The target was a bacterial DUF5615 domain-containing protein. Its binding site lay near the C-terminus, where a largely hydrophobic helix face sat beside a short strand, with acidic side chains around the edges.

Target sequence: MAAAARFYLDENMPVAVADQLRRRGIEAVTARDVGTLGDTDETHLRRATEMGYILCTHDADFVALATEGMEHTGIVFGQQDQHGIGEWVKGLELIHTVYTAEEMLNNVEYL

The starting design was a helical minibinder of 63 residues: SLDALSPREKARLLKTAKQMAMSLFRIKNEHKSRHHGSPEALRIEDELEAMIQTMIALLQAAA

A model of the two together, with the target as the first chain:
């Protein structure tokens, strides 16, 4: 069985997104859960990568880190104010349904 | 039948179907956000999404 996609929500993501994913049986953690609040973008991406989680963010700096060659276990990017909580939940659920954790390695998906 | 497909053919179809699902998700959201889709177009998009997700589930189960 392929490993399931799991999500790391950066500190700017609404907590409700994590809550709703968990209600659907999808593992999701926040920066608060893992103790990385206030850390640099590089630290957040490295921690998510160490855990094997897909980083979910509004901050384009994470996409820039990936473009510059930083390896990662997946990034989902959506611009702030373009996507509501429901759209984020449905988008991450779709990614969880159609992609494995392995398929998301070094992949950047856009909402 | 899915049993007639080689493992390589299944993998190709699965990759394509996943790409289609993500593209359709973005298209549907844009239509809803901008109020540009007709009711018939929105229904067709919903039907396509369901078909694609069903195909993905079948291909994953057969793998």
């Amino acid at each position: 069985m392929a490993a399931a996609a799991r999500f790391y929500l950066d500190e700017n993501m609404p907590v409700a997104v994590a809550d709703q994913l968990r209600r659907r049986g999808i593992e999701a953690v926040t920066a608060r859960d893992v103790g990385t609040l206030g850390d640099t973008d590089e630290t957040h991406l490295r921690r998510a990568t160490e855990m094997g989680y897909i980083l979910c963010t509004h901050d384009a700096d994470f996409v820039a880190l990936a473009t510059e060659g930083m390896e990662h276990t997946g990034i989902v990017f959506g611009q702030q104010d373009q996507h509501g909580i429901g759209e984020w939940v449905k988008g991450l659920e779709l990614i969880h349904t159609v992609y494995t954790a392995e398929e998301m390695l070094n992949n950047v998906e856009y909402l | 039948s899915l049993d007639a497909l080689s493992p390589r053919e299944k993998a190709r179809l699965l990759k394509t179907a996943k790409q289609m699902a993500m593209s359709l998700f973005r298209i549907k959201n844009e239509h809803k956000s901008r109020h540009h889709g007709s009711p018939e177009a929105l229904r067709i998009e919903d039907e396509l999404e369901a078909m694609i997700q069903t195909m993905i589930a079948l291909l994953q189960a057969a793998a």

All structures and binding effects described here were predicted by computation, and none was measured in a laboratory.

The binder's first helix made most of the starting interface. In the middle, M22 rested on target L94, I95 and Y99, and F25 covered target K90, G91 and L94. At one end, binder K18 lay against target V98 and Y99, hydrogen bonded to the V98 backbone and formed a salt bridge with E103. Toward the other, binder R26 paired with target E109, bonded to the Y110 backbone and touched L111, while binder N29 bonded to target E87. From the second helix, Q53 and I56 reached target L94 and V98, respectively. Each variant was made from the best design so far, called the parent, and compared with it.

F25T/R26I was predicted to impair binding severely. The variant could not be placed on the target with confidence, so its contacts were unknown. Threonine offered much less surface than the phenylalanine ring, and isoleucine could not replace arginine's salt bridge to target E109. Either loss, or both, could have been responsible.

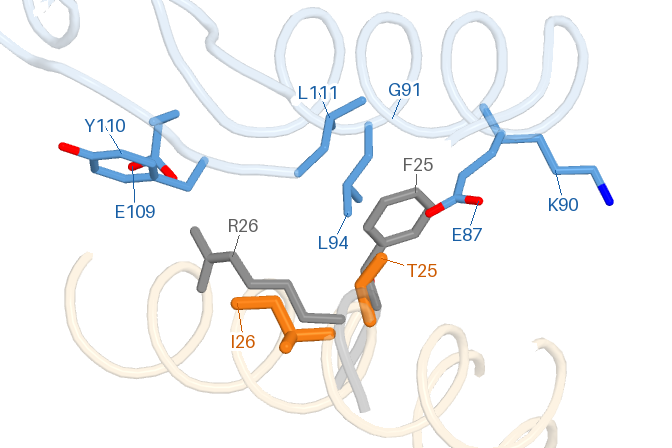
F25T/R26I laid onto the parent's pose near target K90, G91, L94 and E109, with old side chains gray, new ones orange and target residues blue. Each close-up shows one of several predicted models, with close polar atoms joined by dashes; the text goes by what most predictions agree on, which may be fewer bonds.

M20I/E40R appeared harmless in silico but brought no gain, and the parent was kept. Neither position, one on each binder helix, held a steady contact with the target before or after. A hydrogen bond appeared between binder Q60 and the target V98 backbone, without evident benefit.

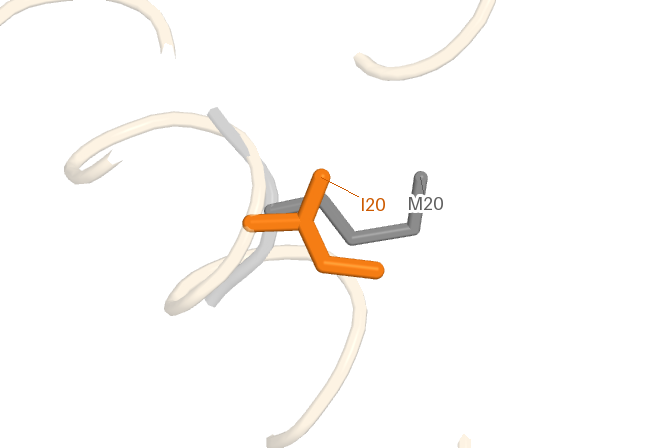
M20I, with no target residue near enough to be drawn.

With F25H, the modelled interaction got weaker, and no reliable pose emerged. Histidine kept a flat ring, but a smaller and more polar one. Because glycine has no side chain, target G91 left room between K90 and L94 that a broad, nonpolar ring probably filled better.

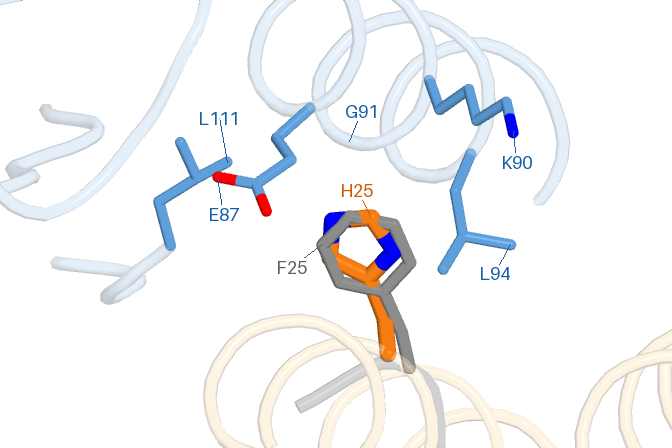
F25H beside target E87, K90, G91, L94 and L111.

K18R/R26M underperformed the parent in silico, and its placement was uncertain. Arginine preserved the charge at binder position 18, whereas methionine removed the charged group that had engaged target E109 and the Y110 backbone. Chemistry made R26M the likelier cause, but this variant did not separate the two.

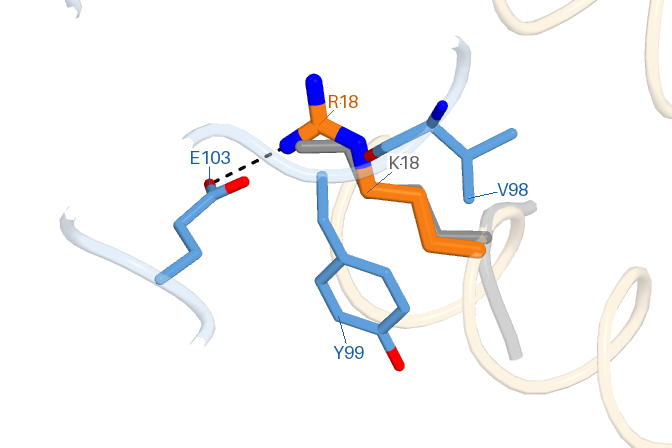
K18R beside target V98, Y99 and E103.

K18Q/F25T made the modelled interaction much weaker. There was no trustworthy complex to inspect, but glutamine lacked the charge to pair with target E103, and threonine was presumably too small to cover the patch around target G91. Both variants carrying F25T had fared very badly, though each had a second mutation.

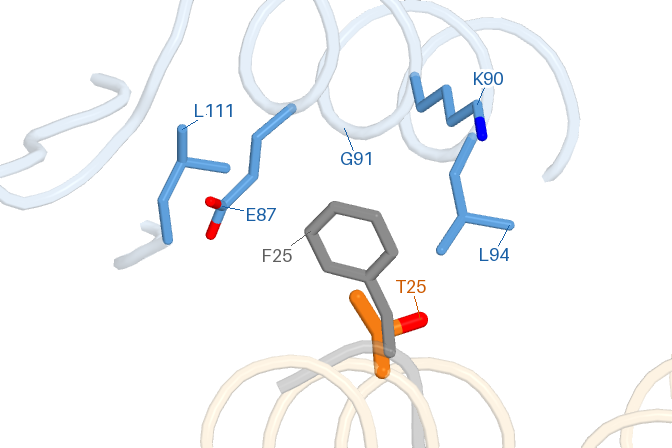
F25T laid onto the parent's pose, near target K90, G91 and L94.

K18V/N29Y was predicted to be very harmful, and the binding geometry was again unresolved. Valine shortened the side chain facing target V98 and Y99, while tyrosine put a bulky ring where asparagine had bonded to target E87. Lost polar contacts and crowding were both plausible causes.

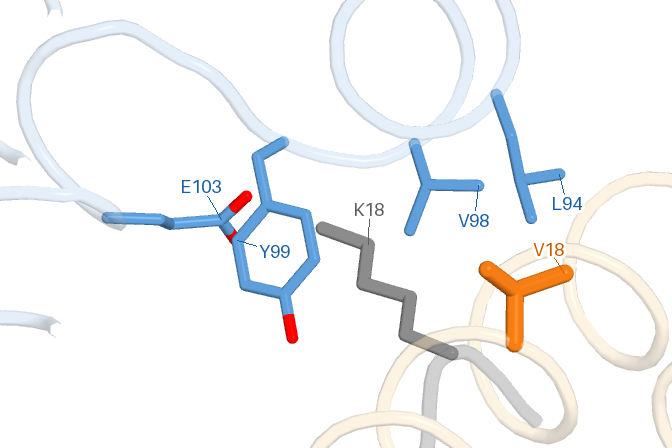
K18V beside target L94, V98, Y99 and E103.

K18I was predicted to improve binding greatly, and this variant became the parent. Isoleucine stayed against target V98 and Y99 while giving up lysine's hydrogen bond and salt bridge. The surrounding contacts adjusted: binder I56 moved from target V98 to L94 and T97, binder L59 met V98, and binder M22 left Y99. A branched hydrocarbon probably fitted this nonpolar patch better than flexible lysine did, and the repacking may have contributed. Exposed salt bridges often add little, because water already satisfies both charges.

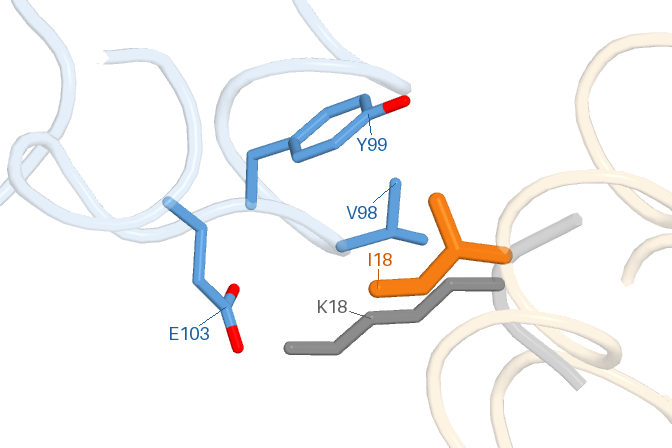
K18I beside target V98, Y99 and E103.

M22I/R26H weakened the modelled interaction and was not kept. The binder shifted on the target. Its M22 had touched target L94, I95 and E109, whereas I22 lay against V98 and Y99. Binder H26 still hydrogen bonded to target E109, but lost the salt bridge and the contacts with Y110 and L111, two residues that binder N29 now reached instead. Binder I18 also lost target Y99, and F25 traded target K90 for I95. The shorter pair seemed less able to hold the original arrangement, although neither mutation could be blamed alone.

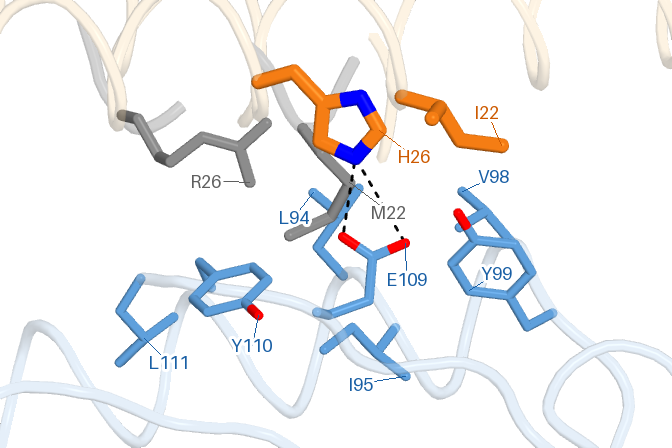
M22I/R26H among target L94, I95, V98, Y99, E109, Y110 and L111.

L14R outperformed the parent in silico and was carried forward. Leucine, one helical turn before binder I18, had made no lasting contact. Arginine reached target E103, lying against it and forming a salt bridge, and also hydrogen bonded to the V98 backbone. These were the polar partners that K18 had once used, so the likely gain came from recovering them while I18 stayed on the nonpolar patch.

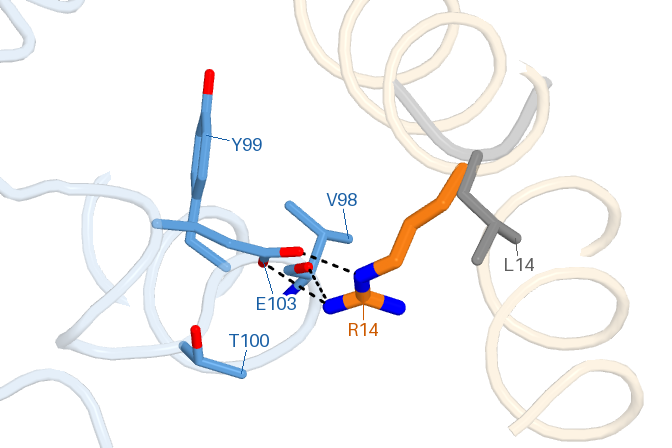
L14R beside target V98, Y99, T100 and E103.

S33R left predicted binding about the same, so the parent stood. Serine, farther along the first helix, had not engaged the target, whereas arginine formed a salt bridge with target E87 and a hydrogen bond to the Q82 backbone. The added contacts did not explain the flat result; the cost of ordering and desolvating a long side chain may have offset them.

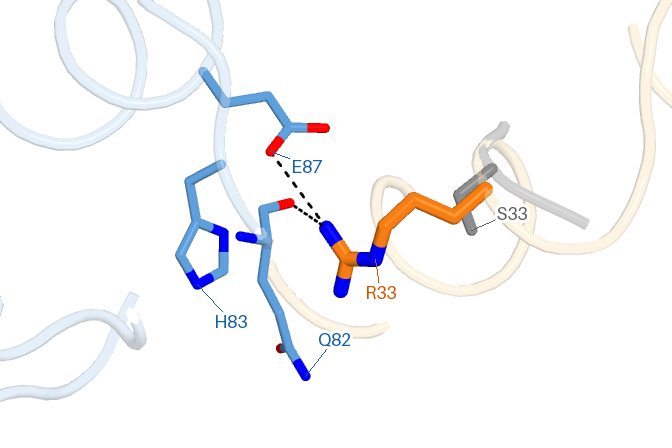
S33R beside target Q82, H83 and E87.

With S33R/L59V, the modelled interaction got stronger, and both mutations entered the parent. R33 made the same bonds to target Q82 and E87. On the second helix, valine touched target V98 as leucine had, while binder I52 drew away from target L94. Comparison with S33R alone pointed to L59V as helpful, at least alongside R33, but the contacts offered no clear reason.

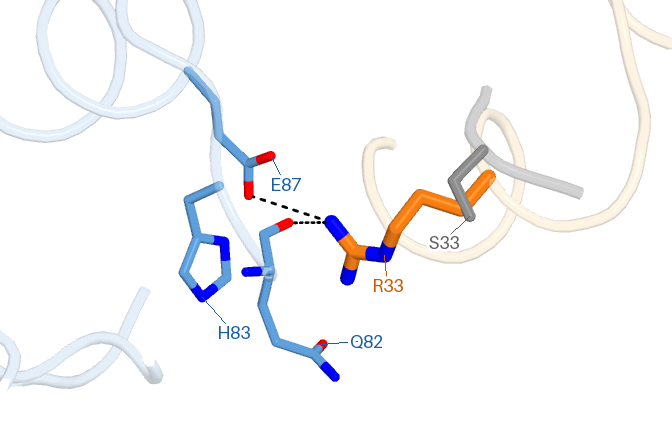
S33R in the S33R/L59V variant, beside target Q82, H83 and E87.

F25H, made in this new parent, was again predicted to impair binding and was dropped. This time the contacts could be read: histidine still lay over target K90, G91 and L94, but lacked phenylalanine's contact with E87. Occupying nearly the same place was not enough, which suggested that the ring's size and nonpolar character mattered.

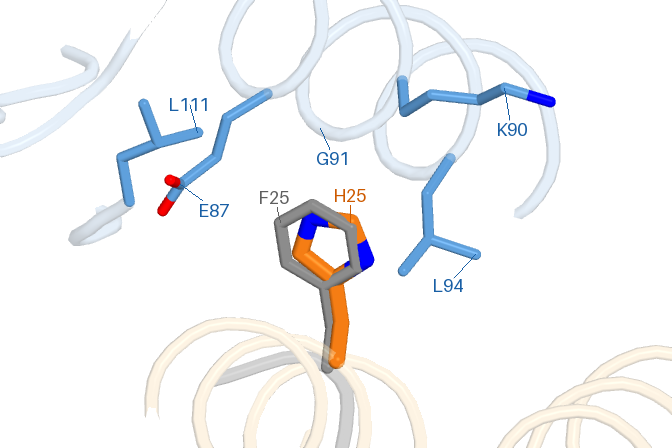
F25H near target E87, K90, G91, L94 and L111.

A21L underperformed in silico. The first-helix alanine had only grazed target L94, while leucine pressed against both L94 and V98. Binder I56 gained contact with target V98, and binder V59 lost it. The extra bulk may have disturbed packing that already fitted, so the parent retained alanine.

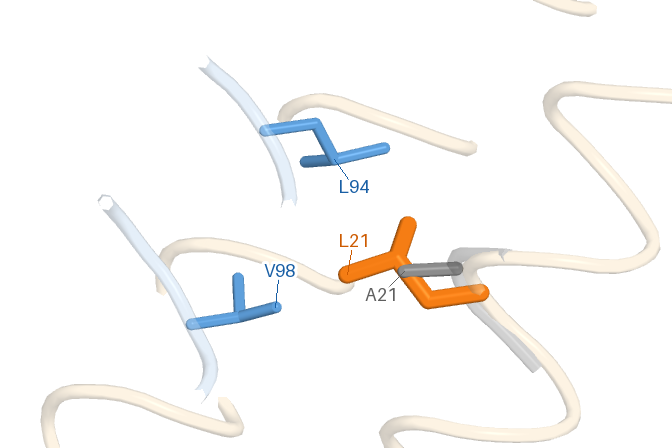
A21L beside target L94 and V98.

I18R was predicted to be harmless, though no better, and isoleucine stayed. Arginine kept the contacts with target V98 and Y99 and added a salt bridge to E103. Position 18 therefore tolerated a positive charge in this parent. Covering the nonpolar patch seemed to be the shared requirement, which arginine could meet with its long stem and flat end. Why lysine had done so much less well in the earlier background was not clear from the contacts.

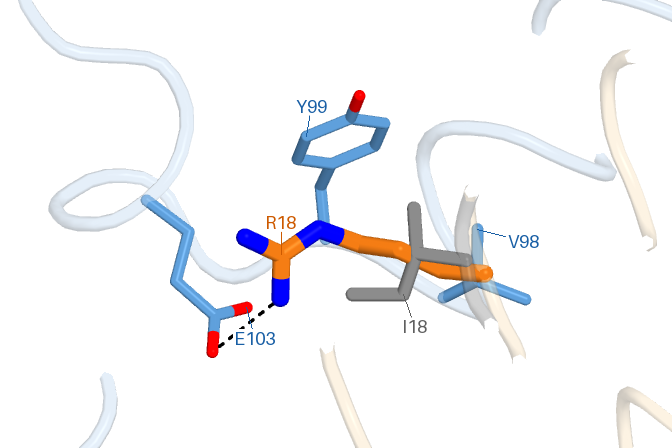
I18R beside target V98, Y99 and E103.

V59N left the modelled interaction essentially unchanged and was not adopted. Asparagine remained against target V98 and added a hydrogen bond to its backbone. That bond may simply have repaid the cost of taking a polar amide out of water.

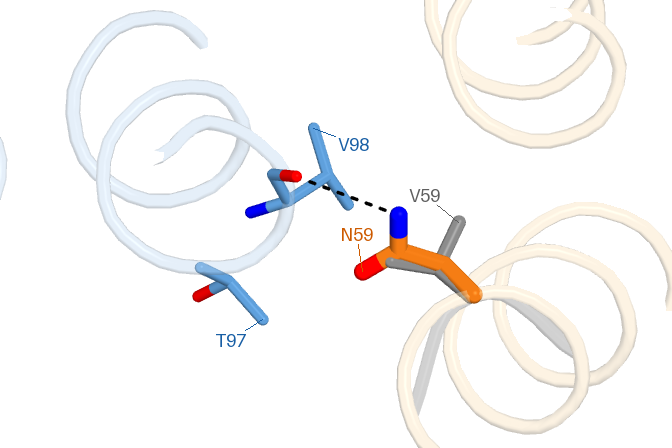
V59N beside target T97 and V98.

I56T performed about as well as the parent in silico, without replacing it. Isoleucine had rested on target L94; threonine touched V98 instead, and binder I52 took up contact with L94. Neighbours on the second helix seemed able to compensate for one another.

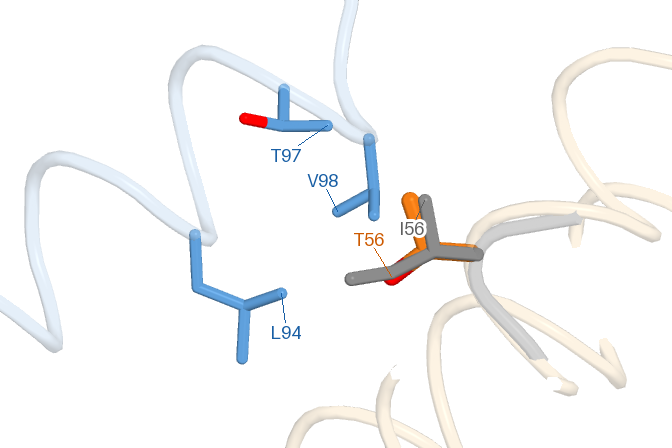
I56T beside target L94, T97 and V98.

I52V had little effect on predicted binding, and the parent was retained. Isoleucine had only brushed target L94, whereas valine settled against it. Exchanging one branched nonpolar side chain for another at the edge of the interface probably changed too little to matter.

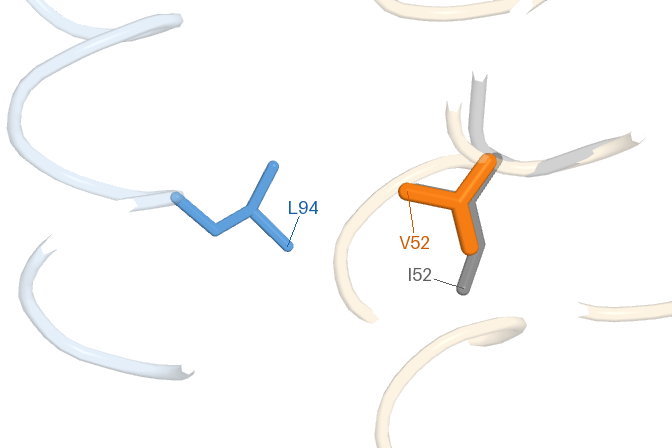
I52V beside target L94.

The best design overall was L14R/K18I/S33R/L59V, which far outperformed the starting design in silico and had a confidently predicted interface.

Final sequence: SLDALSPREKARLRKTAIQMAMSLFRIKNEHKRRHHGSPEALRIEDELEAMIQTMIALVQAAA

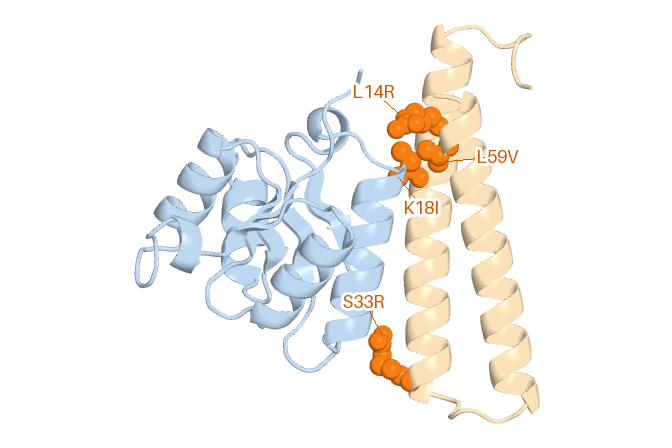
The whole final complex, with the target pale blue, the binder pale orange and the side chains that differ from the start as orange spheres.

For this target, the predictions favored a binder helix with a nonpolar centre and long polar side chains on either side. The centre consisted of I18 on target V98 and Y99, M22 on target L94 and I95, and F25 over target K90, G91 and L94. Phenylalanine at 25 was especially well supported, since histidine underperformed in two backgrounds. At 18, isoleucine was much preferred to lysine, although arginine later served about equally well.

Around that centre, the predictions favored binder R14 reaching target E103 and the V98 backbone, and binder R26 reaching target E109 and the Y110 backbone. Binder N29 and R33 both engaged target E87, though R33 brought no gain alone, and the case for M22, R26 and N29 rested on double mutations. The second helix was more forgiving, accepting modest side chains at 52, 56 and 59 against target L94 and V98. The predictions argued against a smaller or more polar residue at 25, extra bulk at 21 and, less certainly, giving up arginine at 26. They also cautioned against counting on added hydrogen bonds or salt bridges, several of which left modelled binding where it was.